Side-chain chemistry at an antibody interface with glutaredoxin

How does an antibody hold on to a surface where aromatic rings and other nonpolar groups lie right beside charges of both signs? Covering the nonpolar parts tends to pull water away from the charged ones, and that cost has to be repaid. This is the problem posed by our target, a glutaredoxin from Eubacteriaceae, at a site built from helices and loops. All the structures and binding effects here are computed, and none has been measured.

The target sequence is: MKVQKAELYTWPTCPYCKRAKGLLDQLQIPYTDHDIWGQDDQKQALIEKTGQTTVPYVFLNDKFVGGCDDLFTLYESEGLE

Our starting antibody Fv is: VH: QVQLQESGPGLVKPSETLSLTCTVSGFSVRSNAVHWVRQAPGKGLEWLGVIDPMGMTEYNTPFTSRLTISVDTSKNQFSLKLSSVTAADTAVYYCARDKEESFDHWGQGTLVTVSS VL: EIVLTQSPDFQSVTPKEKVTITCRASQSVGKFLHWYQQKPDQSPKLLIKHASELQSGIPSRFSGSGSGTDFTLTINSLEAEDAATYYCQQTASLDDTFGQGTKLEIK

HC and LC mark the antibody's heavy and light chains, numbered sequentially along each chain. We compare every mutant with the reference, the best design up to that point, beginning with this Fv.

The first mutant combines HC N32Y, HC V34L and LC T91V, and its predicted affinity is far lower. In the reference, HC N32 in CDR-H1 grazes target D69, HC V34 has no lasting target contact, and LC T91 in CDR-L3 rests against target Y16. The mutant cannot be placed reliably on the target, so its contacts are unknown, and we cannot single out one mutation.

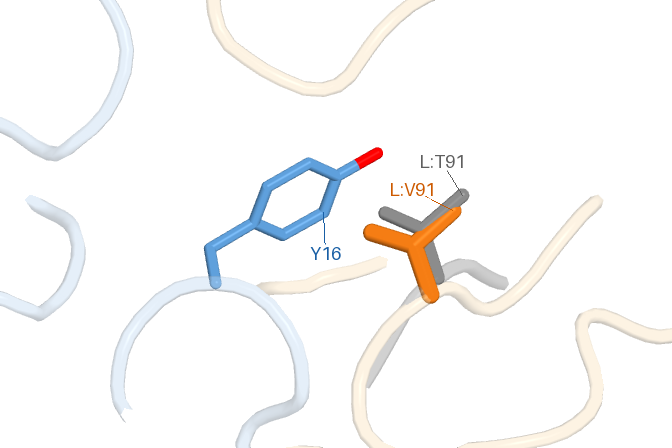
LC T91V beside target Y16, with the old side chain in gray, the new one in orange and the target in blue. Each close-up shows one of several predicted models, with close polar atoms joined by dashes; only those that persist from model to model count as bonds in the text.

LC A92F is predicted to destabilize the complex severely. This CDR-L3 alanine lightly brushes target T13, C14 and P15. No dependable binding mode emerges with phenylalanine, but a reasonable inference is that a space suited to a methyl group cannot take a ring.

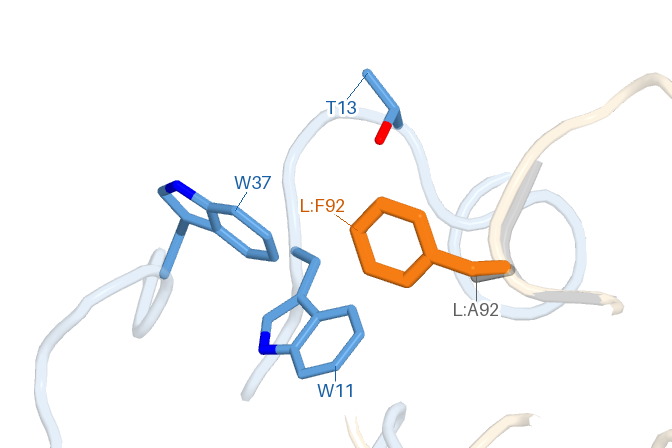
LC A92F, overlaid on the reference pose, with target W11, T13 and W37.

With HC E101I, predicted affinity decreases sharply. The glutamate, in CDR-H3, lies against target Y16 and hydrogen-bonds to target T54. The isoleucine's placement is uncertain, but it is shorter, branched and unable to make a side-chain hydrogen bond, so this position probably needs both reach and an acceptor at the tip.

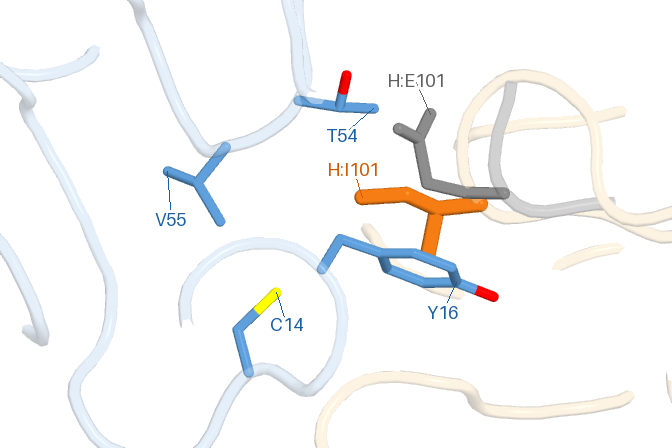
HC E101I with target C14, Y16, T54 and V55.

Together, HC N32P, HC E100Q and HC E101R are predicted to impair binding greatly. HC N32 only skims target D69, while HC E100 bonds to it through the backbone, which glutamine could in principle still do. Proline may distort CDR-H1, and arginine reverses the charge next to target Y16 and T54. Without a trustworthy structure, these remain possibilities.

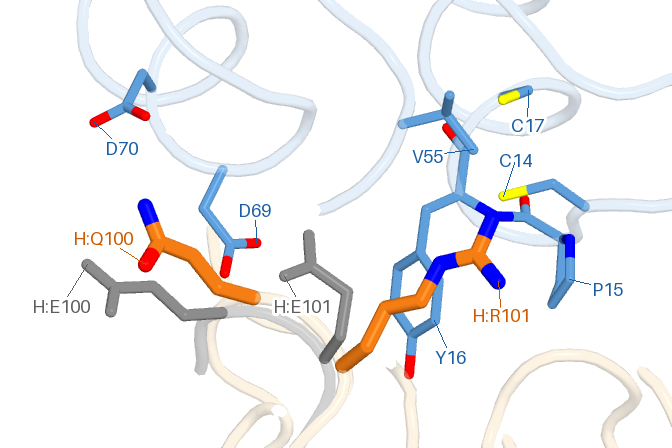
HC E101R and HC E100Q, overlaid on the reference pose, with target C14, P15, Y16, C17, V55, D69 and D70.

Now take HC N32Y alone: predicted affinity increases. Where asparagine hardly reached target D69, tyrosine packs against it, plausibly because the ring bridges a gap. The close approach between the negative charges of HC D98 and target D69 also disappears. The first mutant's loss therefore seems to involve its other mutations, alone or in combination. We carry HC Y32 forward in the new reference.

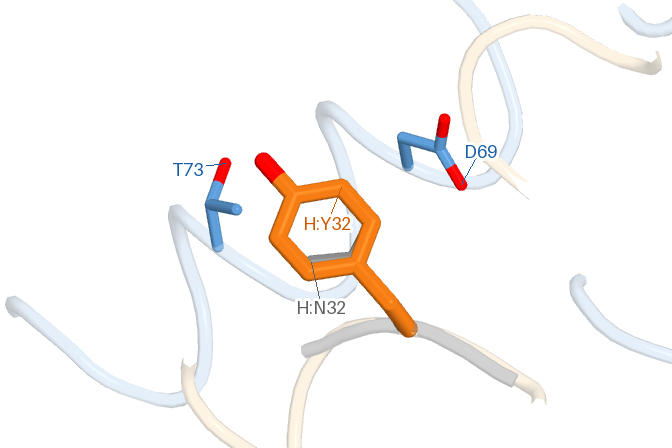
HC N32Y with target D69 and T73.

HC S31P makes predicted affinity much lower. This CDR-H1 serine hydrogen-bonds to target E76, whereas the proline mutant has no clear bound arrangement. Besides removing the hydroxyl, proline eliminates the backbone NH and restricts backbone geometry, so a change in loop shape is a plausible cause.

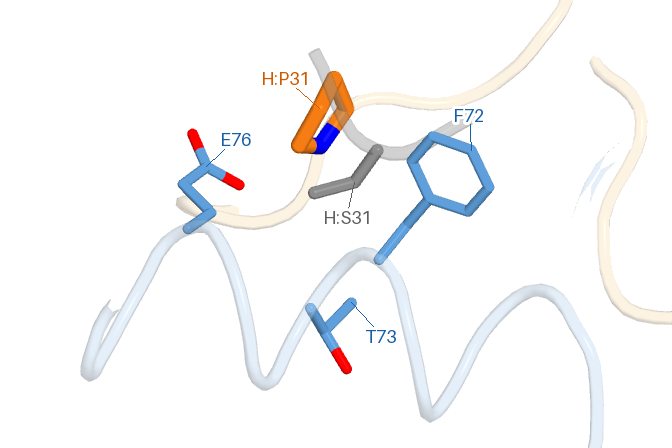
HC S31P, overlaid on the reference pose, with target F72, T73 and E76.

LC L94D is predicted to stabilize the complex substantially. Leucine at this CDR-L3 position leaned on target P15, while aspartate forms a salt bridge with target K18, which gives up its pairing with HC E58. Elsewhere, HC S31 and HC Y32 gain packing against target T73, although HC D98 again comes close to target D69. An acid seems to suit the lysine's neighborhood, but the wider adjustment may contribute too. This mutant becomes the reference.

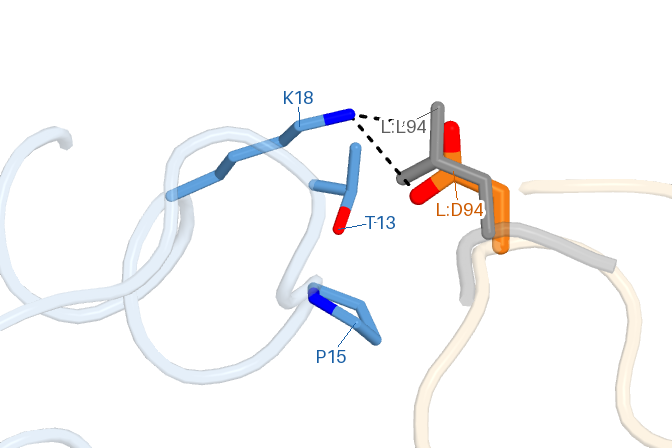
LC L94D with target T13, P15 and K18.

Two residues along, LC D96L lowers predicted affinity steeply. Neither aspartate nor leucine keeps a steady contact with the target, so the contacts do not explain this result.

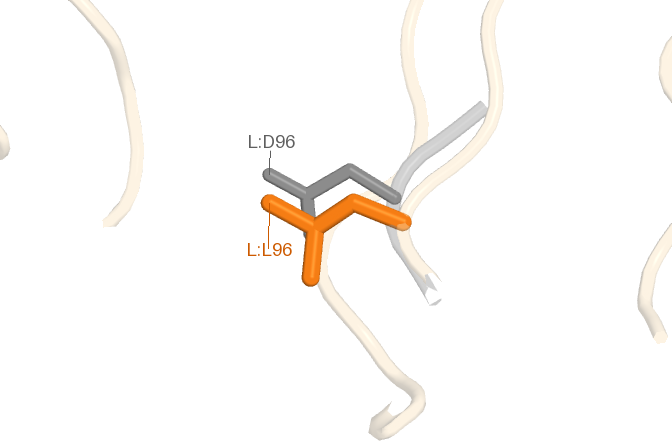
LC D96L, with no target residue near enough to be drawn.

For HC A33G with LC H50D and LC A92L, predicted affinity is far lower. In the reference, HC A33 just reaches target R19, LC H50 in CDR-L2 sits against target T54, and LC A92 skirts target T13 to P15. The new contacts cannot be established. Crowding by leucine would echo LC A92F, though a more flexible CDR-H1 or the loss of the histidine ring could matter as much.

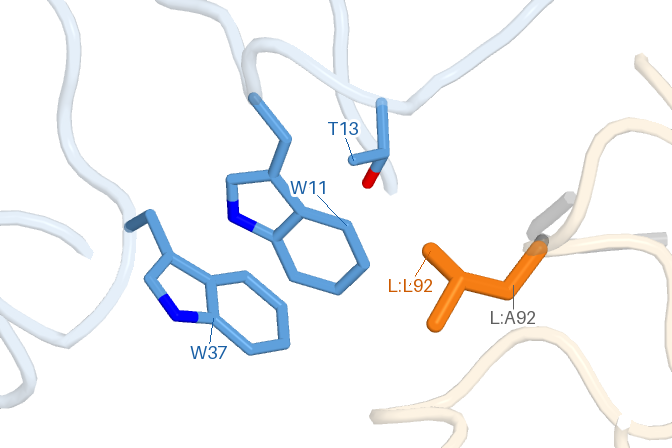
LC A92L, overlaid on the reference pose, with target W11, T13 and W37.

HC M56T leaves predicted affinity essentially unchanged. This CDR-H2 position has no persistent target contact with either side chain, which is consistent with its tolerance. The reference stays as it is.

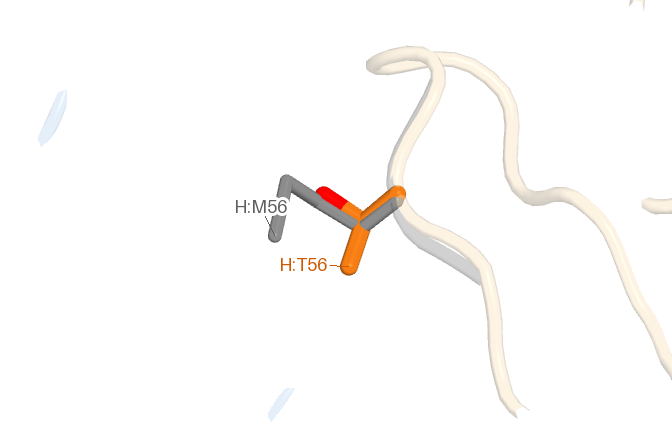
HC M56T, with no target residue near enough to be drawn.

The combination of HC P53T, LC T91H and LC A92V is predicted to destabilize the complex heavily. HC P53 in CDR-H2 ordinarily meets target F72, and LC T91 meets target Y16. The mutant's position is unresolved. It exchanges a rigid, nonpolar proline for a polar residue and enlarges two small CDR-L3 residues, and any of these changes could spoil the fit.

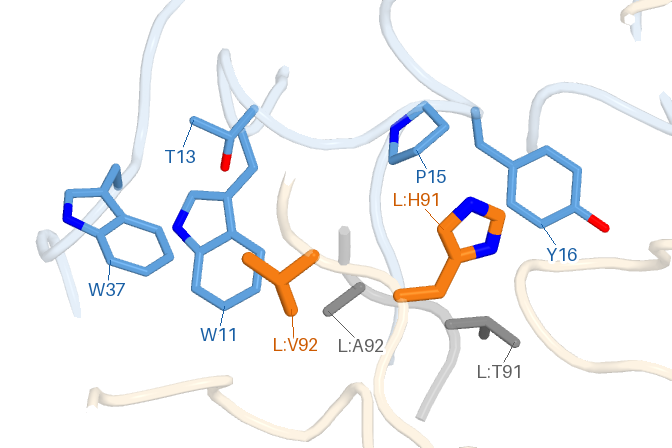
LC A92V and LC T91H with target W11, T13, P15, Y16 and W37.

When we make HC M54D, predicted affinity decreases by a wide margin. The methionine, also in CDR-H2, covers a nonpolar patch formed by target G22, L23 and F72. Aspartate yields no convincing complex, probably because it is too short to fill that space and its charge is costly to bury.

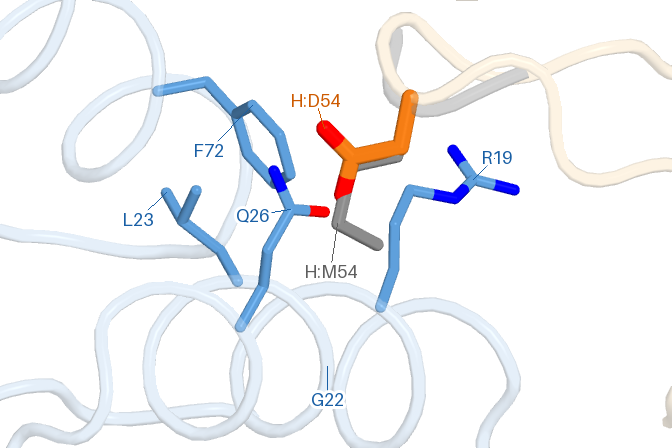
HC M54D, overlaid on the reference pose, with target R19, G22, L23, Q26 and F72.

Next, HC M54Y, HC D98L and HC E101L are jointly predicted to impair binding severely. HC D98 in CDR-H3 packs against target Y16, hydrogen-bonds to it and forms a salt bridge with target R19. Leucine can reproduce neither those polar bonds nor the one from HC E101 to target T54, and tyrosine may fit less easily than flexible methionine. We have no reliable structure and cannot divide the loss among them.

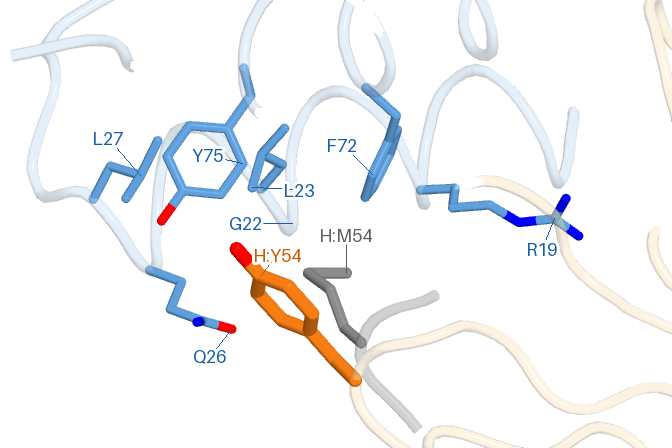
HC M54Y, overlaid on the reference pose, with target R19, G22, L23, Q26, L27, F72 and Y75.

A mutant carrying HC R30Y, HC Y32R and HC D98N has much lower predicted affinity. HC R30 is only in glancing contact with target F72 and E76, whereas HC Y32 lies against target D69 and T73. The mutant, whose binding mode is uncertain, loses that ring along with the charge that paired HC D98 with target R19. Either loss could contribute, but neither is isolated.

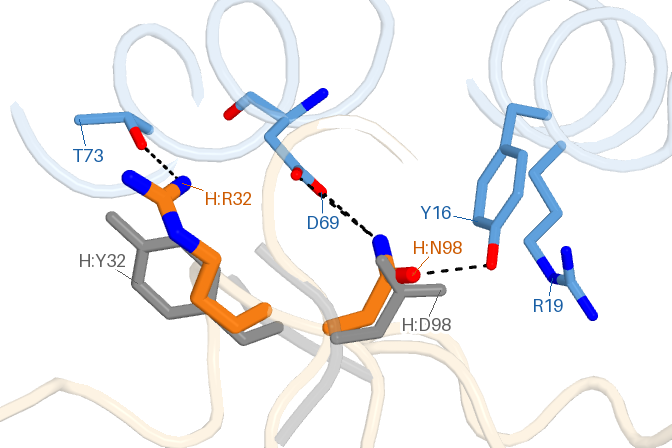
HC D98N and HC Y32R with target Y16, R19, D69 and T73.

On its own, HC D98H is predicted to destabilize the complex greatly. Replacing the aspartate might ease repulsion from target D69, but histidine offers no negative charge to target R19 and presents a different shape to target Y16. Although we cannot place the histidine with confidence, the result suggests that the aspartate's bonds outweigh the repulsion.

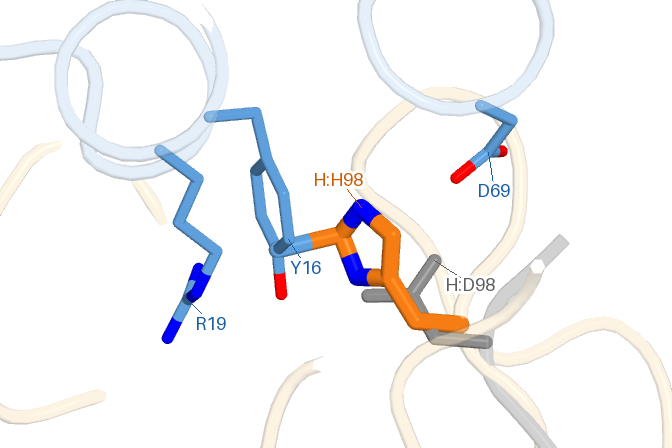
HC D98H with target Y16, R19 and D69.

With HC S31K, HC E100H and LC F32M together, predicted affinity decreases sharply. HC S31 contacts target T73 and E76, the HC E100 backbone bonds to target D69, and LC F32 in CDR-L1 nestles among target W11, C14, Y16, T54 and V55. Methionine may replace that broad, flat ring poorly, but the new contacts are undetermined and the other mutations may share responsibility.

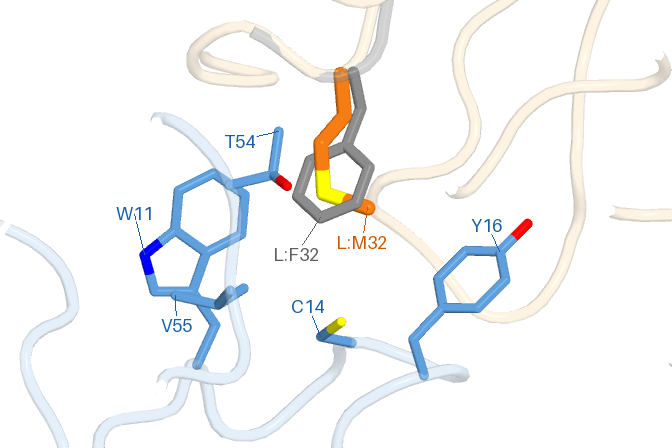
LC F32M with target W11, C14, Y16, T54 and V55.

The combination of HC S31I, HC M56T and LC D95P is predicted to improve binding. Isoleucine gives up serine's hydrogen bond and packs across target F72, T73 and E76. The other two positions have no steady target contact before or after. Meanwhile, LC D94 trades its salt bridge with target K18 for packing against target P15, HC Y32 leaves target T73, and HC D98 is no longer close to target D69. Broader packing by isoleucine is an appealing explanation, and HC M56T was neutral alone, but we cannot exclude a contribution from proline stiffening CDR-L3. All three mutations are kept.

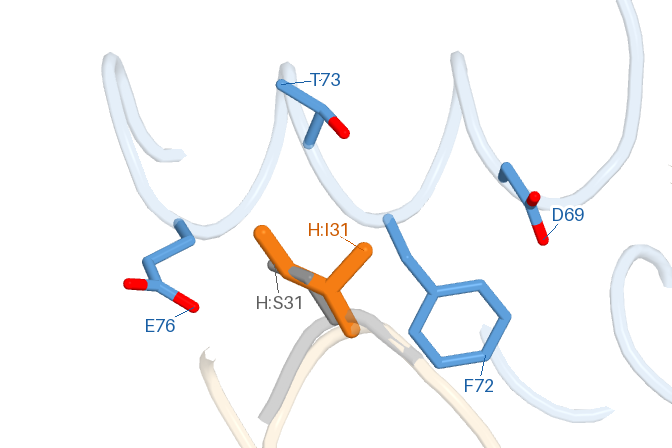
HC S31I with target D69, F72, T73 and E76.

This mutant is the best of the series, with far higher predicted affinity than the starting Fv. It carries HC S31I, HC N32Y, HC M56T, LC L94D and LC D95P, and its interface is modelled with confidence.

Its sequence is: VH: QVQLQESGPGLVKPSETLSLTCTVSGFSVRIYAVHWVRQAPGKGLEWLGVIDPMGTTEYNTPFTSRLTISVDTSKNQFSLKLSSVTAADTAVYYCARDKEESFDHWGQGTLVTVSS VL: EIVLTQSPDFQSVTPKEKVTITCRASQSVGKFLHWYQQKPDQSPKLLIKHASELQSGIPSRFSGSGSGTDFTLTINSLEAEDAATYYCQQTASDPDTFGQGTKLEIK

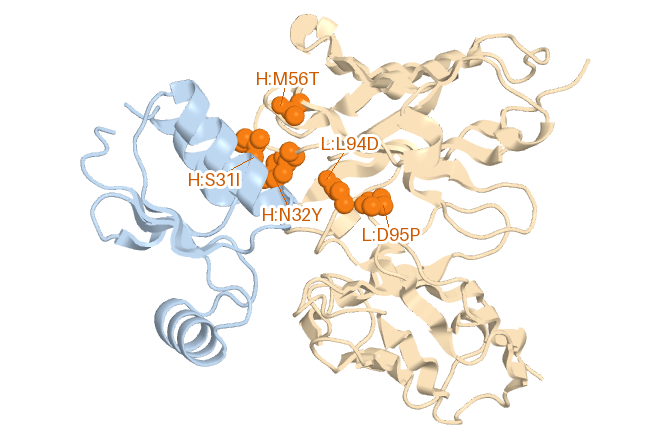
The whole final complex, with the target in pale blue, the antibody in pale orange and the side chains that differ from the start as orange spheres.

So what does this target want from a binder? Around target Y16, R19 and T54, the predictions favor acids that make specific polar bonds, HC D98 and HC E101. The ring of LC F32 packs alongside them with LC T91 and LC H50, although none of these three was varied alone. Along the target's helices, the predictions favor nonpolar or aromatic surface: HC M54 over target G22, L23 and F72, HC Y32 against target D69, and probably HC I31 and HC P53 against target F72. Near target P15 and K18 they prefer LC D94 to leucine, even though its salt bridge does not persist.

The predictions argue against a bulky replacement for LC A92, proline at HC position 31, an acid in place of HC M54, and giving up the carboxylate of HC D98 or HC E101. They also disfavor leucine in place of LC D96, a reminder that a residue can matter without any steady contact with the target.